How does a binder grip a surface that offers both very small side chains and long, charged ones? That was the problem posed by this site on the regulatory protein GemA from Candidatus Hydrogenedentes, where an alanine-rich helix lies among arginines. Alanines offer little to hold unless a partner fits closely, while arginines are flexible and costly to remove from water. All structures and binding effects here were predicted, not measured, and may be mistaken.

Target sequence: MSAQARPARSRLIAAVHAAAARAGLDGDTRRALQRNVTGKDSCADMTVTELLAVLDRINGKTARPARGFSRRPAPNHDRAALVRKVYALLGDRPVKYAEGILRHMFGDDAPDVLEWAKPDQLWRLVCALEYDKKRRAARAEK

Starting binder, a 79-residue minibinder: QSEYEQLVSQIEDAEEELDDEEMVEYFKALFKDEKLRRLVIRYLRETRDPRAIYQLIEFFGEEGDSEEYDILLRILREN

A model of the two together, with the target as the first chain:
């Protein structure tokens, strides 16, 4: 994986631990939750999609009803969950806004269609949109 | 109360999985939570290891002045 992918993934690993702290989960409980969601004990072994699923479970967001991941999660399902998170963060803004961010971030490696983005690209897009949401919320308070 | 002991255990658990840069992101996220912020400040004072504090100061100094930067400088001054 490139150096560009590590910073986004590193933020997710830290975010999982921070969310666990906010929820009051001890280390054994956090690892049990991670095993239930992903089959993995260590965040270091998880993909961006798996880390997002763990984070959603800890935060109690309305994740799609899942009894854990399927036995063999299809790649489209993992990418579909990230794409749905992008759409939720976009709100009323058009998908071309998100695709423009990807092109700015990845240049020629950016997909033309949001749904074709790699999981690491989708995660970095989610981070950018969360930052934008924070900035917009701060302006609304003024 | 036992919330502090729980936080210390959680920090130690995170240190087993996170490198130094990831730990900085972790502490940043904890500082944003008002209840955890107070406990984290206590932890940093009680560890008596300024390395983590210096790493956080370096990061926040690069981002410019912030409330977190001021808090960390006060902790160093007290030590």
């Amino acid at each position: 994986m490139s150096a560009q992918a590590r910073p986004a993934r590193s933020r997710l690993i830290a975010a999982v631990h921070a969310a666990a702290a906010r929820a009051g989960l001890d280390g054994d409980t956090r690892r049990a939750l991670q095993r239930n969601v992903t089959g993995k004990d260590s965040c270091a072994d998880m993909t961006v999609t798996e880390l997002l699923a763990v984070l959603d479970r800890i935060n109690g967001k309305t994740a799609r009803p899942a009894r854990g991941f399927s036995r063999r999660p299809a790649p489209n399902h993992d990418r579909a969950a990230l794409v749905r998170k992008v759409y939720a963060l976009l709100g009323d803004r058009p998908v071309k806004y998100a695709e423009g961010i990807l092109r700015h971030m990845f240049g020629d490696d950016a997909p033309d269609v949001l749904e074709w983005a790699k999981p690491d690209q989708l995660w970095r897009l989610v981070c950018a949109l969360e930052y934008d949401k924070k900035r917009r919320a701060a302006r609304a308070e003024k | 109360q036992s919330e502090y002991e729980q936080l210390v255990s959680q920090i130690e658990d995170a240190e087993e999985e996170l490198d130094d840069e990831e730990m900085v992101e972790y502490f940043k996220a904890l500082f944003k939570d008002e209840k955890l912020r107070r406990l984290v400040i206590r932890y940093l004072r009680e560890t008596r290891d300024p390395r983590a504090i210096y790493q956080l100061i370096e990061f926040f100094g690069e981002e410019g002045d912030s409330e977190e930067y001021d808090i960390l400088l006060r902790i160093l001054r007290e030590n």

The starting binder met the target mainly through its first two helices, with some help from the third. Each step mutated the running best, and mutation positions always refer to the binder.

## Step 1: positions 25 and 26

It seemed from the prediction that E to Y at position 25 with Y to F at position 26 was favorable to binding, and both were kept. The pose shifted. In helix 2, E25 had only rested against target R11, whereas Y25 hydrogen-bonded to it and also reached target R6. F26 retained target H17 and A18 but let go of A14. Aromatic rings plausibly suit both arginine's flat end and an alanine surface, though either mutation could explain the gain.

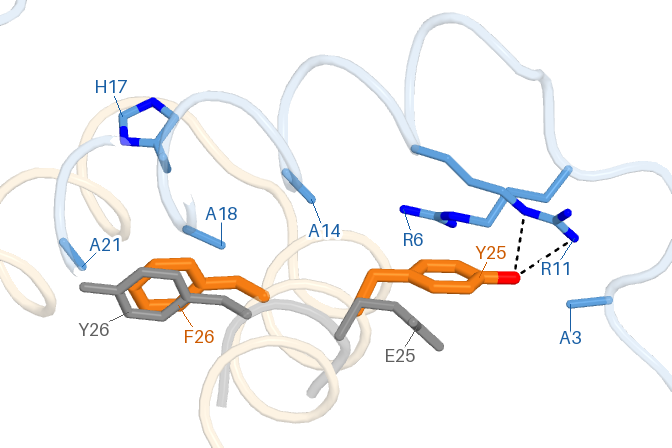
Y to F at position 26 and E to Y at position 25 near target R6, R11, H17 and A18, with old side chains gray, new ones orange and target residues blue. These views use one predicted model apiece and draw its polar contacts as dashes; the text counts only contacts that most of the models share.

## Step 2: positions 26 and 62

With F to K at position 26 and E to S at position 62, the complex was predicted to bind far less tightly than the running best. No reliable pose emerged. F26 had covered target H17 and A18, while E62 in helix 4 had no stable contact, so the likelier cause was a charge placed on a largely nonpolar patch.

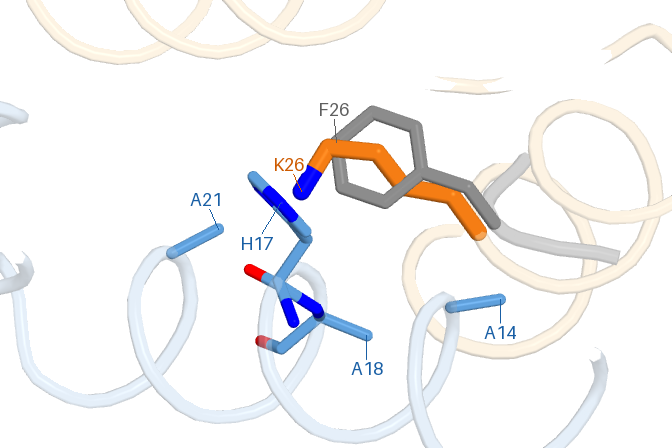
F to K at position 26, overlaid on the earlier pose near target H17 and A18.

## Step 3: positions 30 and 62

Basically, L to Y at position 30 with E to A at position 62 pushed predicted binding sharply downward. The binder could not be placed with confidence. L30 in helix 2 had sat against target A18, where a larger, hydroxyl-bearing ring may not fit. However, this step and the previous one both removed E62, so an indirect role for it remained possible.

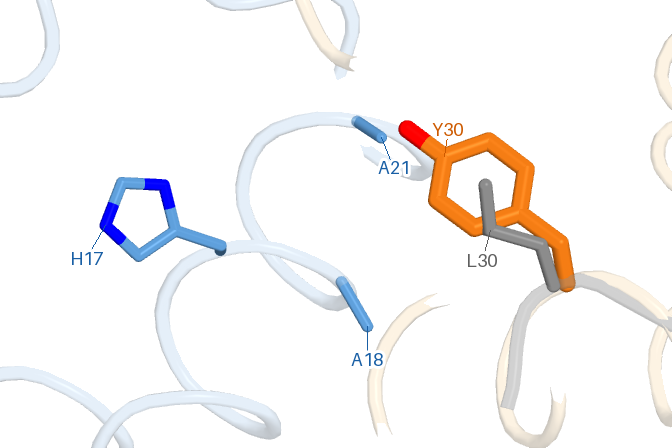
L to Y at position 30, overlaid on the earlier pose near target A18 and A21.

## Step 4: positions 13, 14, 17 and 36

D to K at position 13, A to E at 14, E to P at 17 and L to F at 36 gave a computed outcome that was strongly negative for binding. The pose became uncertain. In helix 1, D13 had formed salt bridges with target R30 and R31, A14 had touched target H17, and E17 had engaged target H17, R30, S42 and C43. Reversing a charge and adding a helix-breaking proline probably dismantled this network. L36 had lain against target A21 and R22.

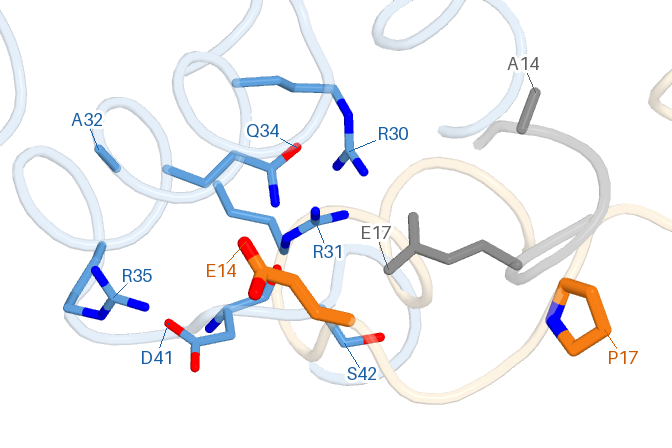
E to P at position 17 and A to E at 14, overlaid on the earlier pose near target R30, R31 and S42.

## Step 5: positions 6, 22 and 35

Q to R at position 6, E to Q at 22 and K to R at 35 appeared favorable to predicted binding, and all were carried forward. Q22 in helix 2 kept the old hydrogen bond to target S10 and added one to its backbone, as an amide can by donating hydrogen. R35 in helix 3 bonded to the backbone of target R22, where K35 had made no lasting contact. These gains may have outweighed two losses: binder position 6's hydrogen bond to target G24, and L36's contact with target A21.

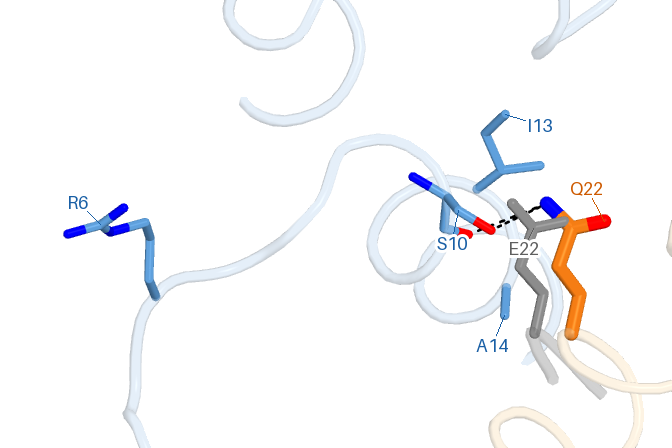
E to Q at position 22 beside target S10.

## Step 6: positions 6, 13, 17 and 63

The variant with R to K at position 6, D to G at 13, E to A at 17 and E to S at 63 was expected to bind much less tightly than the running best. Its placement was unresolved. Binder R6 had merely leaned on target G24, and E63 had no steady partner. Removing both carboxylates facing target R30 was the more likely problem.

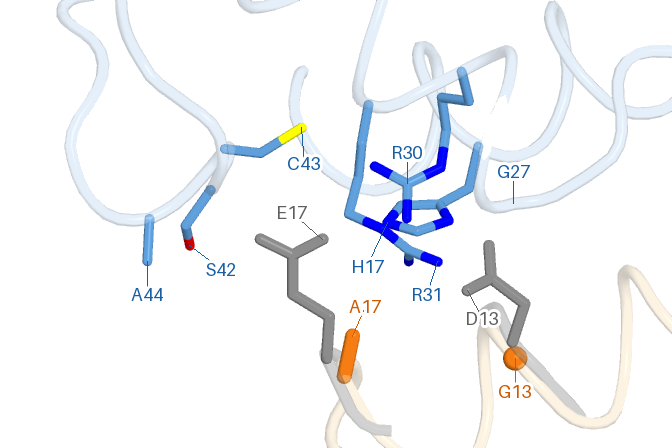
E to A at position 17 and D to G at 13, overlaid on the earlier pose near target H17, R30 and R31.

## Step 7: positions 22 and 33

Q to H at position 22 with D to E at 33 drove modelled binding steeply downward. There was no dependable pose. A rigid histidine may have been unable to reproduce glutamine's hydrogen bonds to target S10. Alternatively, lengthening D33, which touched target R22, may have disturbed its loop.

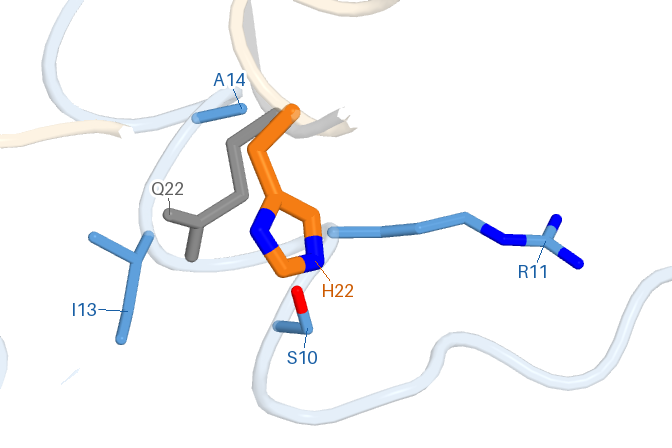
Q to H at position 22, overlaid on the earlier pose near target S10.

## Step 8: positions 13, 17, 29 and 33

For D to W at position 13, E to I at 17, A to E at 29 and D to W at 33, the computed outcome was heavily negative. No convincing complex formed in the model. Nonpolar residues could not replace the salt bridges to target R30 and R31. The variant also put a charge near target A18 and a bulky ring near target R22, so several causes were plausible.

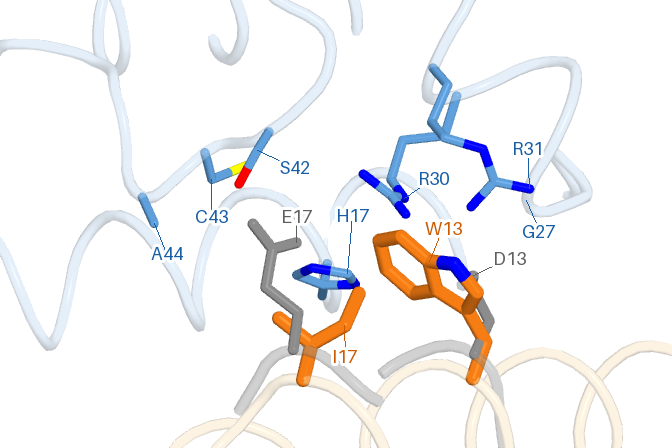
E to I at position 17 and D to W at 13, overlaid on the earlier pose near target H17, R30 and R31.

## Step 9: positions 3, 7, 15 and 20

It seemed that E to P at position 3, L to I at 7, E to A at 15 and D to E at 20 favored predicted binding, and they joined the running best. None of these positions had held the target before, and afterward only I7 grazed target A21. The pose shifted and binder R6 left target G24. The contacts did not explain the gain.

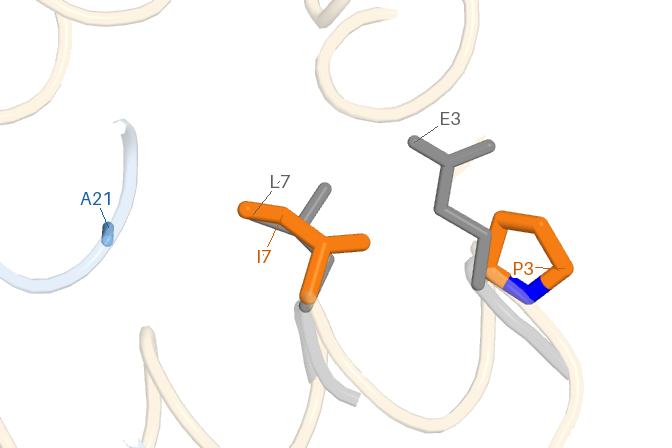
E to P at position 3 and L to I at 7 with target A21, the old binder overlaid on the new pose.

## Step 10: positions 9, 28, 41 and 76

With S to D at position 9, K to A at 28, I to V at 41 and L to F at 76, the complex was predicted to bind more tightly, and all were retained. The pose moved again, yet none of these residues steadily touched the target before or after. Altered internal packing or a more negative charge might have helped, but the contacts offered no explanation.

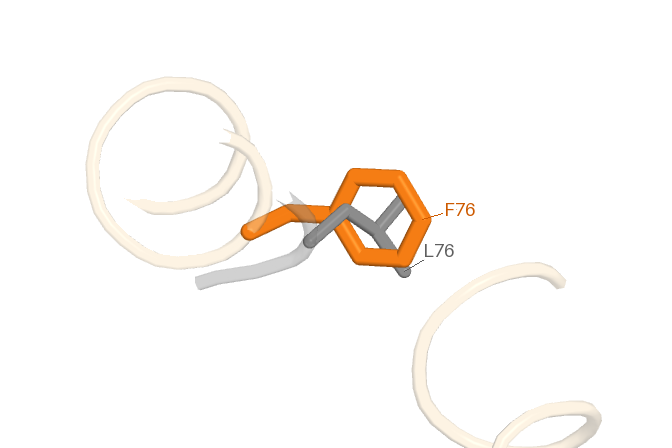
L to F at position 76, the old binder overlaid on the new pose, with no target residue near enough to draw.

## Step 11: positions 6, 14, 18 and 25

R to K at position 6, A to G at 14, L to F at 18 and Y to F at 25 sent predicted binding far downward. The model settled on no trustworthy pose. Binder L18, in the loop after helix 1, had nestled against target I13, A14 and H17, where phenylalanine may have been too bulky. Glycine also removed a methyl group touching target H17 and may have loosened the helix. Y25 had rested on target R11, while binder R6 was already disengaged.

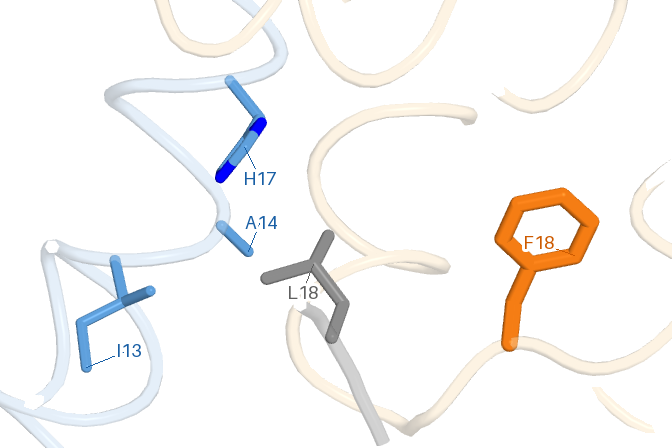
L to F at position 18, overlaid on the earlier pose near target I13, A14 and H17.

## Step 12: positions 25, 29 and 35

Computed against the running best, Y to R at position 25, A to R at 29 and R to N at 35 were strongly negative for binding. The pose was left in doubt. The new arginines occupied positions that had faced target R11 and R22, suggesting repulsion. Asparagine was probably also too short to keep R35's bond to the target R22 backbone.

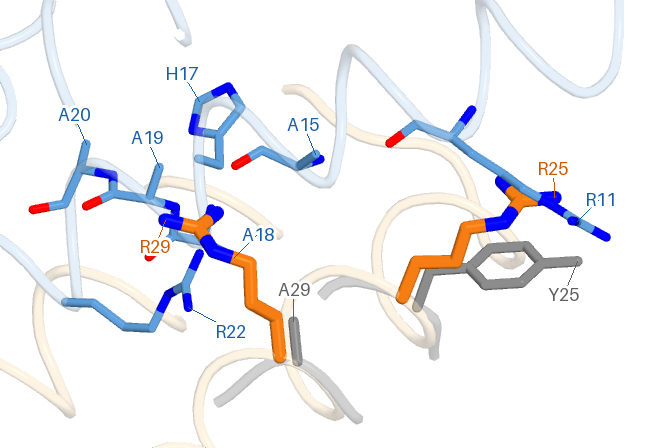
A to R at position 29 and Y to R at 25, overlaid on the earlier pose near target R11, A18 and R22.

## Step 13: positions 13, 17, 30 and 36

D to E at position 13, E to M at 17, L to Y at 30 and L to Y at 36 appeared very unfavorable to predicted binding. No pose was credible. Position 13 kept its charge, but methionine could not replace E17's salt bridge to target R30. Tyrosines also displaced leucines lying against target A18 and R22, repeating the position 30 mutation of step 3.

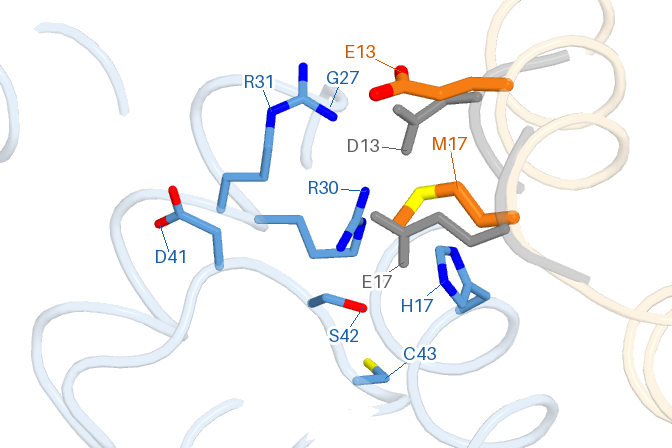
E to M at position 17 and D to E at 13, overlaid on the earlier pose near target H17, R30 and R31.

## Step 14: positions 29 and 36

The variant with A to M at position 29 and L to F at 36 was modelled as binding more tightly, and became the running best. A29 had only brushed target A18 and R22, whereas the longer, flexible methionine settled onto A18. F36 maintained contact with target R22, suggesting that this mutation was not what undid step 4. Binder E17 gained contacts with target C43 and the A44 backbone, and Y25 reached target A14, consistent with a closer overall fit.

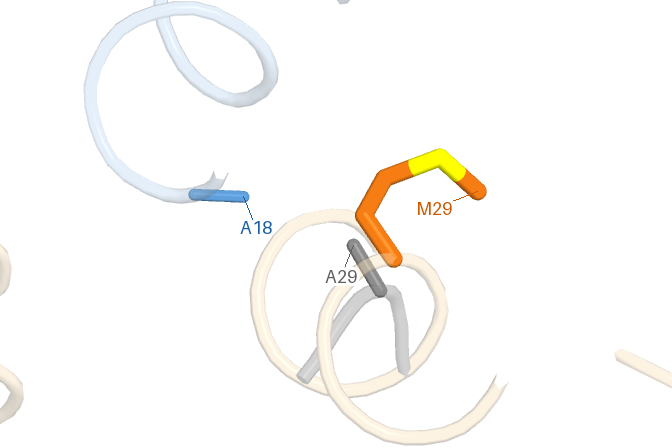
A to M at position 29 beside target A18.

## Step 15: positions 17, 25 and 59

Basically, E to L at position 17, Y to F at 25 and F to N at 59 pushed expected binding a long way down. L17 still touched target H17, but the hydrogen bonds to target H17, S42, C43 and A44 vanished. The pose shifted, binder D13 lost both salt bridges, and binder A14 left target H17. F25 preserved tyrosine's contacts and N59 gave up only a marginal one with target R11, so losing E17 was the likeliest cause.

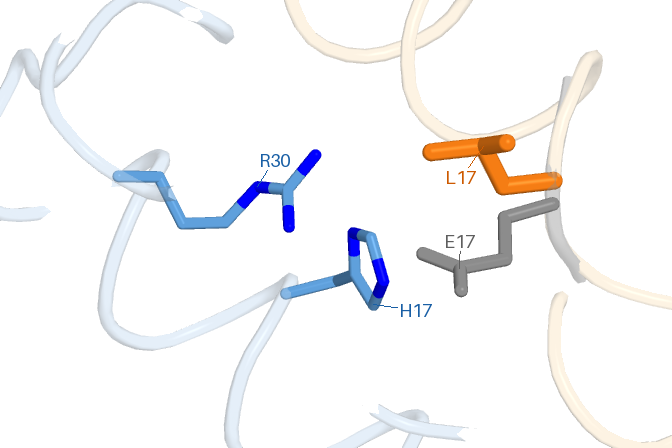
E to L at position 17 with target H17 and R30, the old binder overlaid on the new pose.

## Step 16: positions 17, 18, 25 and 36

E to H at position 17, L to Q at 18, Y to W at 25 and F to Q at 36 had a sharply negative computed outcome. The docking was unreliable. Besides removing the E17 carboxylate, the variant put polar amides where nonpolar side chains had met target I13 and R22, and enlarged the ring against target R11 and A14. Any of these could have contributed.

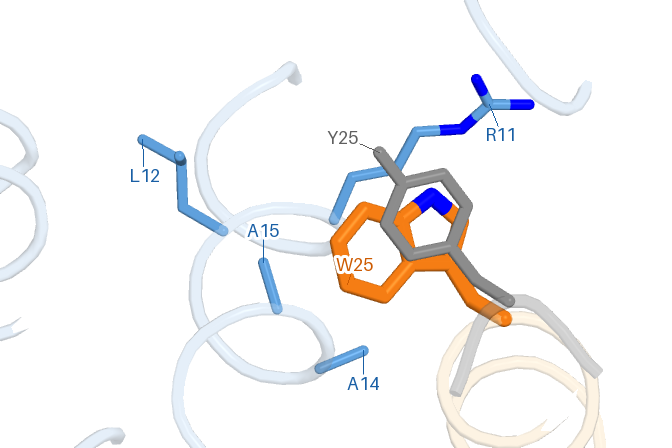
Y to W at position 25, overlaid on the earlier pose near target R11 and A14.

## Step 17: positions 25 and 35

Y to E at position 25 with R to Q at 35 seemed unfavorable to predicted binding. E25 stayed on target R11 and formed a salt bridge with target R6, but lost target A14. Q35 dropped the bond to the target R22 backbone. Elsewhere, M29 gained target A15, while binder E63 lost its salt bridge with target R11. The new contacts apparently did not repay the losses.

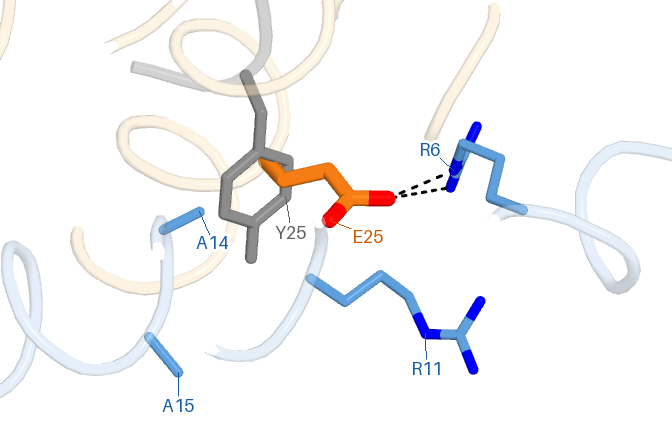
Y to E at position 25 near target R6, R11 and A14.

## What the target wants

The overall best was the design from step 14, which also carried the mutations of steps 1, 5, 9 and 10. It was predicted to bind far better than the start, with a confidently modelled interface.

Final binder: QSPYERIVDQIEDAAEELDEEQMVYFFAMLFKDERFRRLVVRYLRETRDPRAIYQLIEFFGEEGDSEEYDILLRIFREN

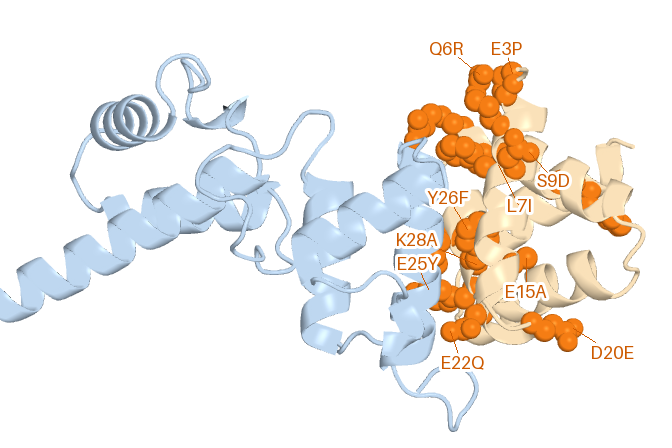
The final complex, target pale blue and binder pale orange, with side chains that differ from the start as orange spheres.

Because mutations always came in groups, each positional preference is an inference. The predictions favored acidic D13 facing target R30 and R31, and E17 hydrogen-bonding to target H17, S42 and the C43 and A44 backbone. They favored a nonpolar cover for the target's alanine-rich helix, supplied by binder L18, F26, M29 and L30, with aromatic Y25 and F36 against target R11 and R22. Binder Q22 and R35 added hydrogen bonds to the target backbone, and binder D19, E21 and E63 paired with target R6 and R11 at the edge.

The predictions argued against replacing E17, as every variant that did so fared far worse. They also disfavored variants with positive charge at positions 13, 25, 26 or 29, or with aromatic rings at 18 or 30. Overall, they favored carboxylates at the target's polar sites and snugly fitting nonpolar side chains over its alanines.